# Shaping a minibinder against an archaeal UPF0179 protein

A tyrosine on a surface loop is the landmark of this site on UPF0179 protein AYL31_009120, from unclassified Candidatus Bathyarchaeota. Its partner here is a minibinder of 82 residues. All structures and binding effects below come from computation, not measurement.

Target, possibly one domain of the protein: MGGENLGRERRHIITLIGPGQAKLGMRFLHKGGTPKCEDCQYRRVCIENLEPGRIYKIVGVREKTLFCDAYGMEMVVVEVSESEVEAAIPSGSAIEGAIISFKTPECMEDDCENYRLCFPEGLKNGDRSQILEVDGSLRCRLGIPLRRVRLLRVRS

Starting binder: MSEEELRRIVKEVERLVRRFEEEYGSHFDEFIMQKTHKEMRKRGYTKEQALEALGRVLRKRNRNLGDEMVDSILEYISELDQ

This is the structural model for those sequences.
């Protein structure tokens, strides 16, 4: 029933990436443009079509290349979509299919084995995200019951 | 190559990466790595020395995305260095 199976399209975005990264399934963190990109004729397709701080996955590689004058390198035209992100969330919220508001924990354990799951790249506090999969329990030094999950940010 | 020697080379790579990031920005890690590789080669390091040190630095910078991206970038740089 309903909203979870809306047939909502995953948005495929055309962008430019370096040749060493331009492979199907490769993921990258989009860092945004630099001041050298401000006058670039490709700024709209290379930089402005992606949100900084988000992880994208390459879902198509085209044979066309463009030259980036700012950095003096060839760039490959690729298709990307926003990537799912693995994260740790409290077990009480870990219901497959549910939409949550992601929040990083108040935790000072920066050498924790779960650090990258509790503070994942690609998600920010307040991001509404759908739980696509609930995986195993995680050991938390603070005793918080945590589950490893796969999240996909929802934008409405 | 000894681990001590590699650590020295890694430190030099780290300094170059910071310098190039200050000069060019850090938007494209691949560009910074290509430029750093060329400079290391000018300084007399072998291709193997430069690539091994670059790999260690790049893996530190991209901990969350895994080794596949690092290996792909290094392979491409290696192909450019004929």
């Amino acid at each position: 029933m309903g909203g979870e199976n809306l047939g909502r399209e995953r948005r495929h975005i055309i962008t430019l990436i370096g040749p060493g990264q331009a492979k199907l399934g490769m993921r990258f963190l989009h860092k945004g443009g630099t001041p050298k990109c401000e006058d670039c004729q490709y700024r709209r397709v290379c930089i402005e079509n992606l949100e900084p701080g988000r992880i994208y996955k390459i879902v198509g590689v085209r044979e066309k290349t463009l030259f980036c004058d700012a950095y003096g390198m060839e760039m490959v035209v690729v298709e990307v979509s926003e990537s799912e992100v693995e994260a740790a969330i409290p077990s009480g919220s870990a219901i497959e299919g549910a939409i949550i508001s992601f929040k990083t924990p108040e935790c000072m354990e920066d050498d924790c084995e779960n650090y990258r799951l509790c503070f994942p790249e690609g998600l920010k506090n307040g991001d509404r995200s759908q739980i696509l999969e609930v995986d195993g329990s995680l050991r938390c030094r603070l005793g918080i019951p945590l589950r490893r999950v796969r999240l996909l940010r929802v934008r409405s | 190559m000894s681990e001590e020697e590699l650590r020295r080379i890694v430190k030099e790579v780290e300094r170059l990466v910071r310098r190039f990031e200050e000069e060019y920005g850090s938007h494209f890690d691949e560009f910074i790595m290509q430029k750093t590789h060329k400079e290391m080669r000018k300084r007399g390091y072998t291709k193997e020395q430069a690539l091994e040190a670059l790999g260690r630095v790049l893996r530190k910078r991209n901990r969350n995305l895994g080794d596949e991206m690092v290996d792909s970038i290094l392979e491409y740089i290696s192909e450019l260095d004929q």

That tyrosine is the target's Tyr71, and the binder's Phe28 and Phe31 rest against it. Nearby, binder Glu30 meets the target loop running from Gly18 to Gln21. Each new design is built from and compared with the working design, the best one so far, which at first is the starting binder.

## Around the target's Tyr71 and Gly20

Is F31V/N64Q/Y76H a good or bad idea for binding? Neither, really: predicted binding holds steady, and the mutations are not kept. Binder Val31 still touches target Tyr71 and Met73, and His76 takes over the tyrosine's place against target Pro19 and Gly20. The longer Gln64 adds hydrogen bonds to the target backbone at Arg116 and Glu121, yet the design gains nothing overall.

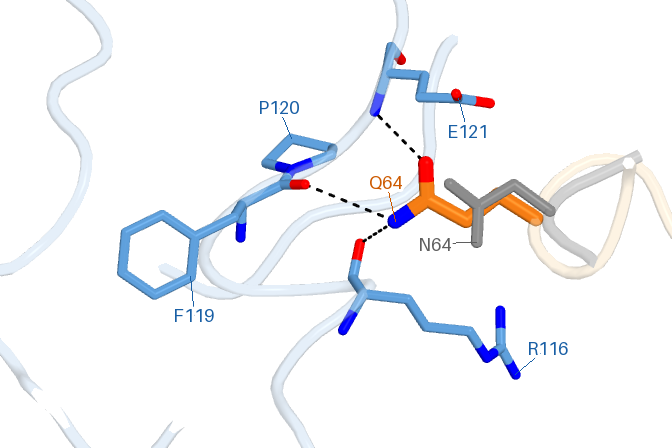
N64Q, with the old side chain gray, the new one orange, and target Arg116, Phe119, Pro120 and Glu121 blue. These views use one predicted model apiece and draw its polar contacts as dashes; some don't hold up in repeat predictions, and the text doesn't count them.

Which direction does binding move with F28L/E30D? Nowhere; the prediction stays flat and the working design stands. Binder Leu28 covers target Tyr71 and Met75 as phenylalanine does. Asp30, shorter than glutamate, loses touch with target Pro19 and Met73 but meets Gln21 and preserves the hydrogen bond to the Gly20 backbone.

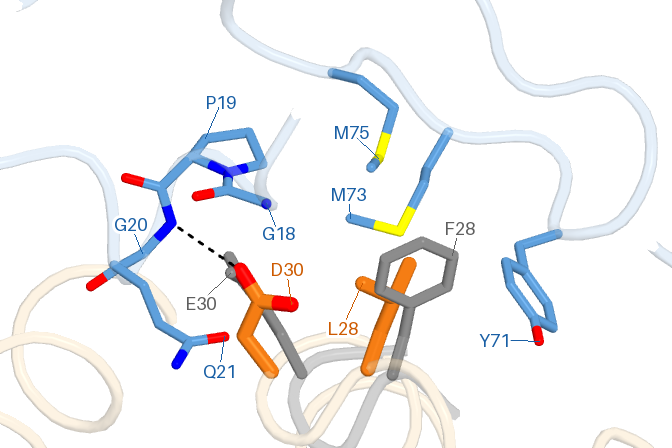
E30D and F28L beside target Gly18 to Gln21, Tyr71, Met73 and Met75.

How does F28Y change affinity for the target? It is predicted to leave it about the same, so the design is set aside. Either ring lies against target Tyr71 and Met75, and the added hydroxyl finds no steady partner here.

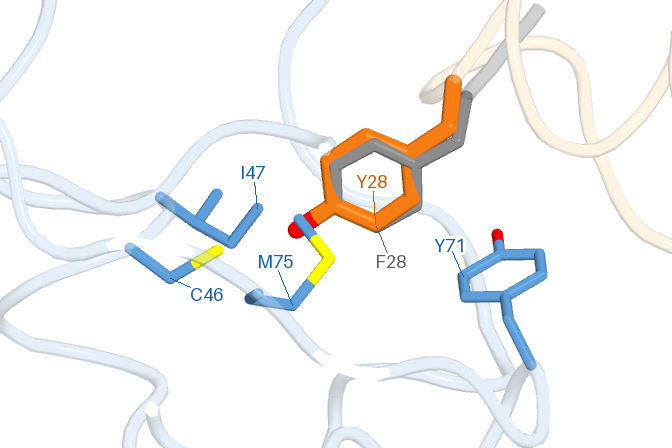
F28Y among target Cys46, Ile47, Tyr71 and Met75.

Is E30S a good idea or a bad one? A bad one; predicted binding drops, and Glu30 stays. The binder's glutamate stretches across target Gly18, Pro19, Gly20 and Met73 and hydrogen-bonds to the Gly20 backbone. Serine reaches only target Gln21, bonding through its own backbone, and is probably too short to hold the loop.

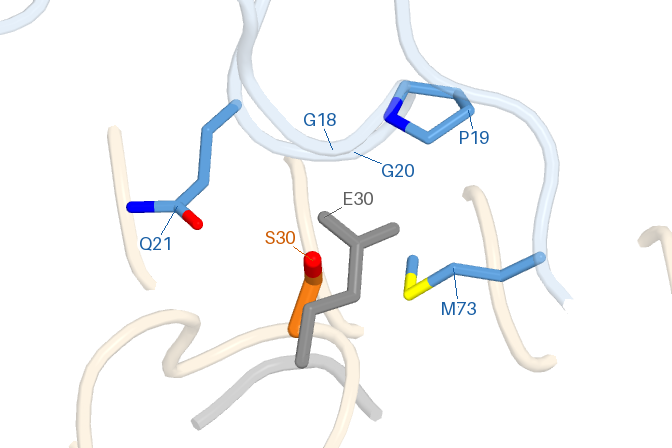
E30S beside target Gly18 to Gln21 and Met73.

Which way does S26D move binding? Computed binding stays level, and the mutation is left behind. Binder Ser26 only grazes target Thr34, and aspartate only grazes target Lys31, forming no salt bridge despite the opposite charges.

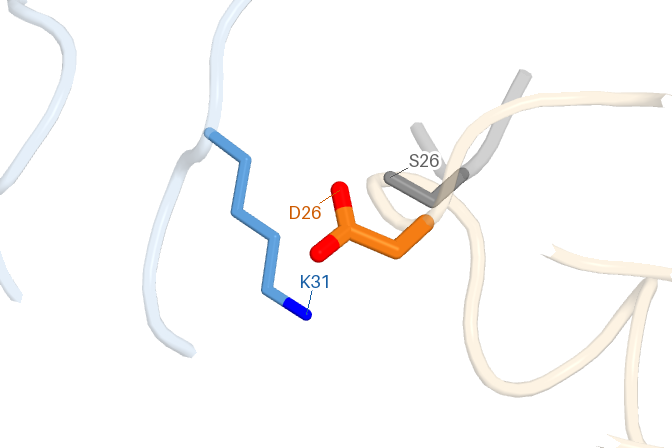
S26D near target Lys31.

What does E30M do to affinity? It is predicted to lower it sharply, so Glu30 remains. The binder no longer settles into a reliable position, leaving no new contacts to read. Methionine has roughly glutamate's reach but lacks its carboxylate, which suggests that the backbone at target Gly20 needs a good hydrogen-bond partner.

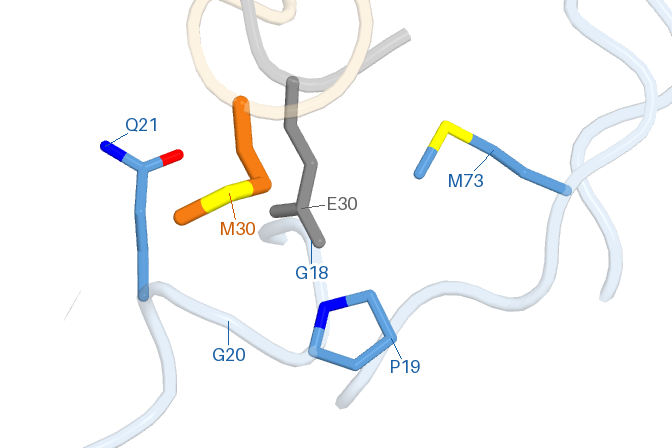
E30M with target Gly18 to Gln21 and Met73.

Does I73L help or hurt? Neither: modelled binding holds, and the working design is unchanged. Binder Ile73 leans on target Gln21, and its isomer leucine also reaches Gly20. Meanwhile, packing is lost between binder Glu30 and target Gly20, and between binder Tyr24 and target Lys36, so the changes may cancel.

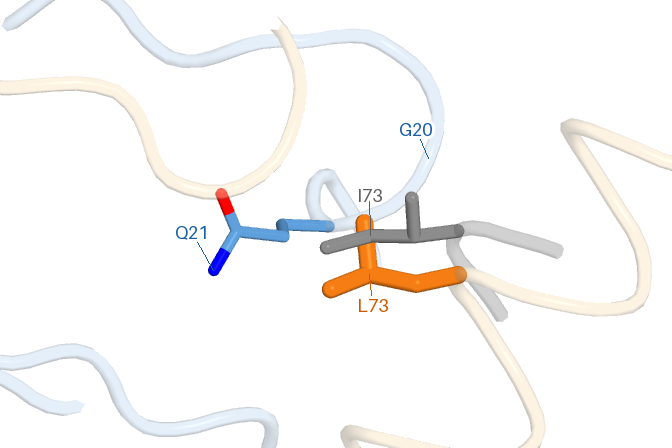
I73L beside target Gly20 and Gln21.

Where does binding go with Y24L/E30L/I73Y? Steeply downward in the prediction, and the design is discarded. Beforehand, binder Tyr24 contacts target Lys36 and Tyr71, Glu30 holds the target's Gly20 loop, and Ile73 touches target Gln21. Afterward, the binder cannot be placed with confidence. Leu30 echoes the nonpolar Met30 and is a plausible culprit, but the other mutations may contribute.

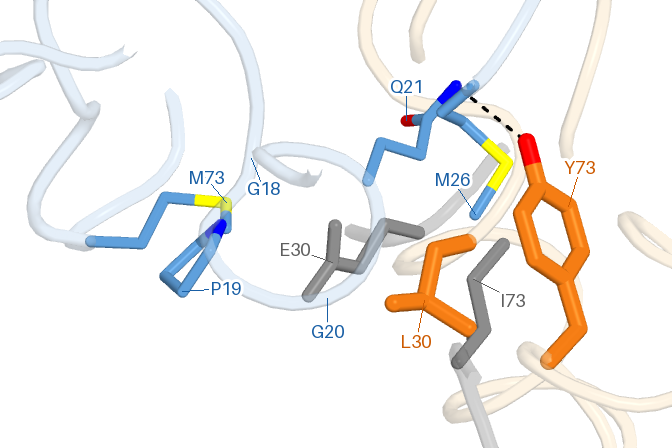
E30L and I73Y with target Gly18 to Gln21, Met26 and Met73.

## The target's Gly20 loop and Lys23

How does E30D/I73V/E75M affect affinity? It is expected to lower it, so the design is not adopted. Binder Asp30 retains the bond to target Gly20 while giving up Pro19 and Met73, and Val73 still touches target Gln21. Uncharged Met75 loses the salt bridge that Glu75 makes with target Lys23. Aspartate is tolerated in F28L/E30D, and no single mutation can be blamed here.

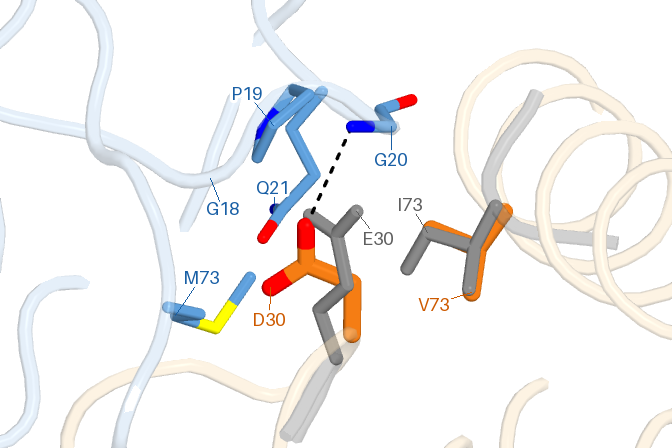
E30D and I73V beside target Gly18 to Gln21 and Met73.

Is E30R/F31Y/L65P good or bad for binding? Very bad, by prediction, and none of it is kept. The binder shifts, and its Asp29 loses a salt bridge to target Lys31. Arg30 still bonds to target Gly20 but brings a positive charge close to target Lys23, while Tyr31 keeps target Met73 and loses Tyr71. Where binder Leu65 nestles among target Arg27, Phe28, Leu29 and Ile55, proline merely brushes Arg27. Any of these changes could be costly.

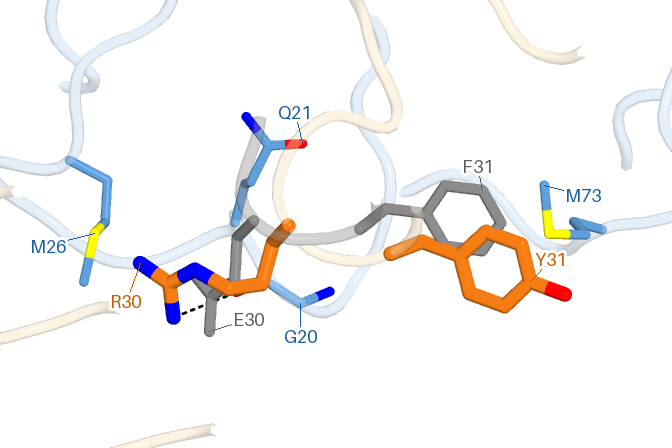
E30R and F31Y with target Gly20, Gln21, Met26 and Met73, the old binder laid onto the new pose.

In which direction does E75D take binding? Neither up nor down in the model, so Glu75 stays. The shorter acid loses the salt bridge to target Lys23 and finds no lasting replacement. That bridge apparently contributes little, as is common for charge pairs exposed to water.

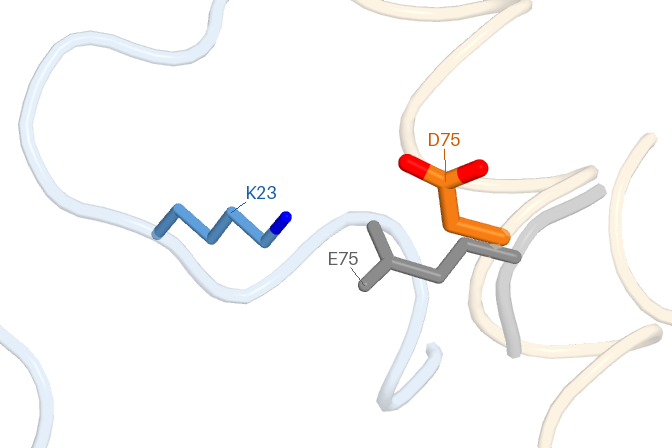
E75D near target Lys23.

## The target's Tyr71 and Ile55 patches

How does F28D alter affinity? It is predicted to raise it, and this becomes the working design. Binder Asp28 stays against target Tyr71 but gives up Met75. New hydrogen bonds join binder Ser26 to target Tyr71 and binder Glu30 to target Gln21, while the binder's Tyr24 and His27 lose some packing. The gain may come from this local rearrangement, since the aspartate forms no salt bridge with the target.

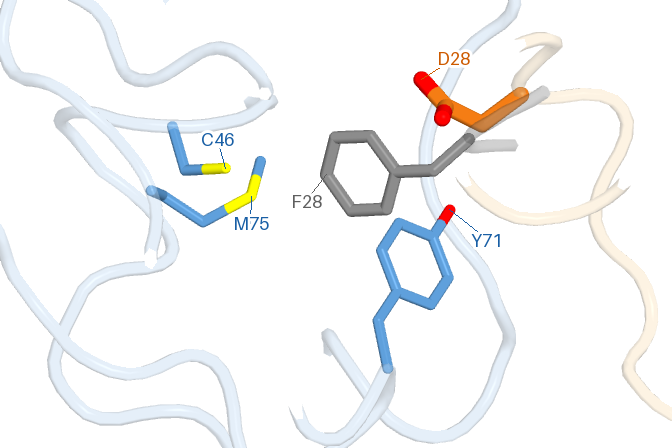
F28D beside target Cys46, Tyr71 and Met75.

Good idea or bad: D28Y/T46S/L65V? Good; predicted affinity rises, and all three mutations carry forward. Binder Tyr28 regains target Met75 alongside Tyr71, and His27 recovers packing as Ser26 lets go. Val65 keeps leucine's contacts with target Arg27, Phe28 and Ile55, and its backbone adds a hydrogen bond to Arg27. Binder position 46 has no steady target contact before or after. Tyrosine at 28 is neutral in the starting binder, and the credit here cannot be divided.

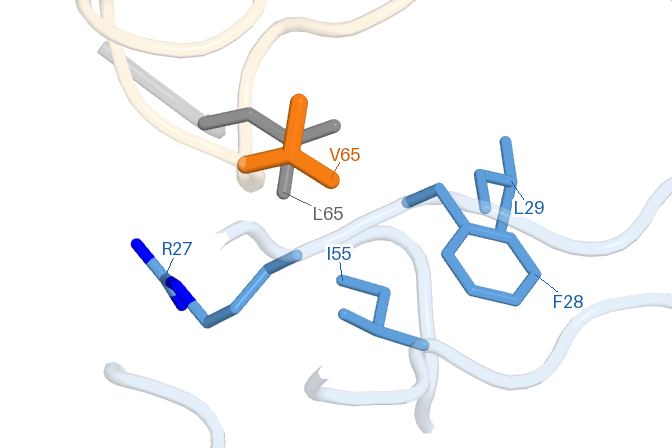
L65V among target Arg27, Phe28, Leu29 and Ile55.

## From the binder's third helix into its fourth

Which way does binding move with R61H/R63Q/E75V? Far downward, as computed, and the design is dropped. In the working design, binder Arg63 lies along target Tyr115 and Arg116, hydrogen-bonds to the Phe119 backbone and forms a salt bridge with Glu121. Neutral Gln63 engages only target Arg116, and neighboring binder Asn64 loses contacts too.

His61 removes a positive charge from beside target Lys31, and Val75 gives up only a glancing contact with target Lys23. Losing Arg63 is therefore the likeliest cause, though it is not tested alone.

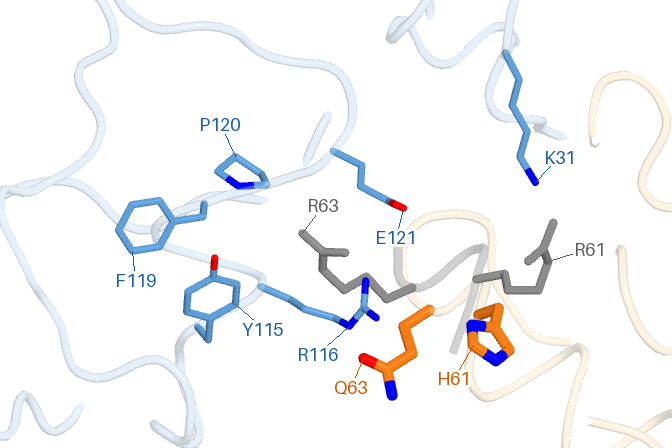
R63Q and R61H with target Lys31, Tyr115, Arg116 and Phe119 to Glu121.

How does I73V/Y76W change affinity? It is expected to raise it, and both mutations join the working design. Binder Val73 touches target Gln21 just as isoleucine does. Trp76 covers target Pro19 and Gly20 like the tyrosine before it, and also reaches target Met73. A broad ring suits proline and methionine surfaces, which may explain the gain, but the pair is only tested together and contacts at binder Ser26 and His27 also shift.

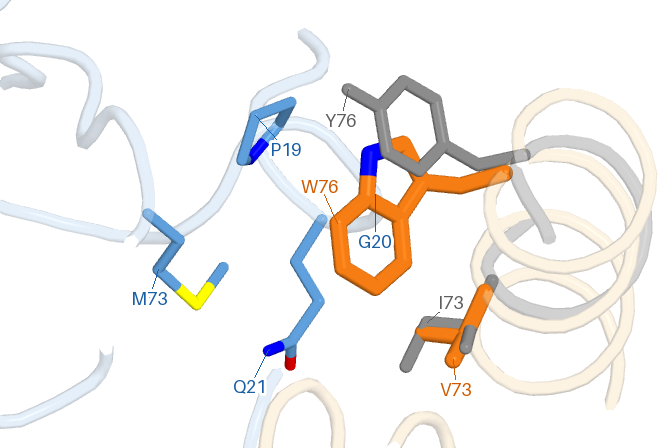
Y76W and I73V beside target Pro19, Gly20, Gln21 and Met73.

Is E68Q a good or bad move? Bad; predicted binding falls, so Glu68 stays. Acid and amide alike only skim target Met26. Some contacts change around the binder's Tyr24, Ser26 and His27, but they do not clearly explain the loss.

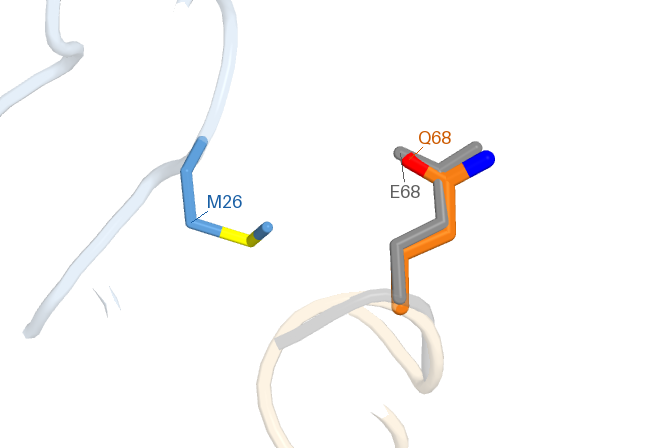
E68Q near target Met26.

Where does V65D send binding? Sharply downward in the model, and Val65 is retained. The binder's valine sits snugly against target Arg27, Phe28, Leu29 and Ile55, whereas aspartate hardly engages them. Despite the arginine, this patch is largely nonpolar and probably cannot repay the cost of stripping water from a carboxylate.

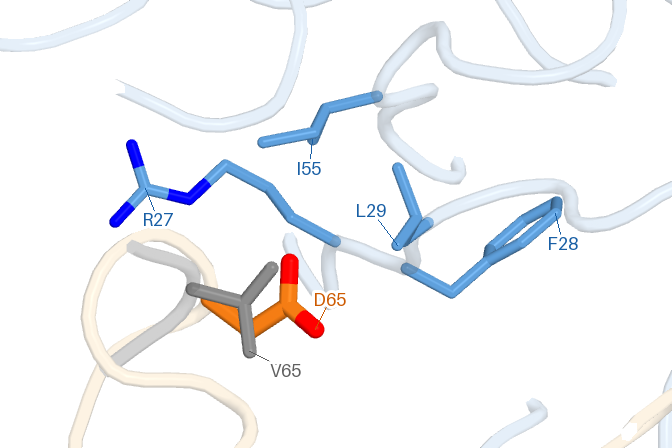
V65D among target Arg27, Phe28, Leu29 and Ile55.

## The whole interface

The best design carries F28Y/T46S/L65V/I73V/Y76W relative to the start. It is predicted to bind far better than the starting binder, and its interface is modelled with confidence.

Final binder: MSEEELRRIVKEVERLVRRFEEEYGSHYDEFIMQKTHKEMRKRGYSKEQALEALGRVLRKRNRNVGDEMVDSVLEWISELDQ

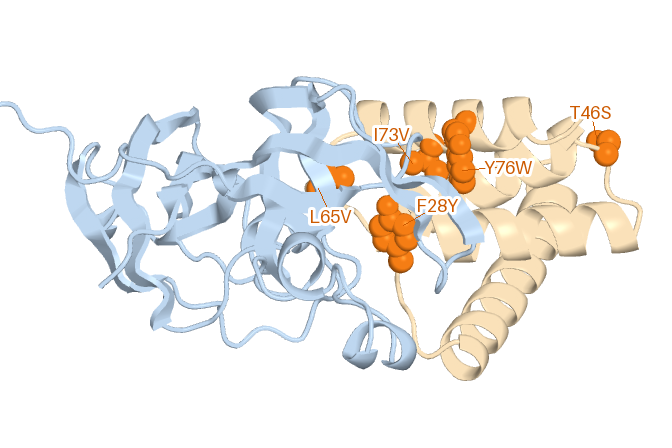
The final complex, with the target pale blue, the binder pale orange and side chains that differ from the start as orange spheres.

What does this target want from a binder? The predictions favor glutamate at binder position 30, hydrogen-bonded to the target's Gly18 to Gln21 loop, with aspartate tolerated in one combination. They favor a branched nonpolar side chain, valine or leucine, at 65 against target Phe28 and Ile55. On the evidence of combined mutations, they also favor arginine at 63 opposite target Glu121 and tryptophan at 76 over target Pro19 and Met73, accompanied by valine at binder 73.

Binder position 28, facing target Tyr71, is permissive: aromatic, aliphatic and acidic side chains all fit, and their value seems to depend on their surroundings. The salt bridge from binder 75 appears dispensable, while binder Glu68 is worth keeping despite its slight contact. The clearest things to avoid, by these predictions, are a very small or nonpolar side chain at 30 and a negative charge at 65.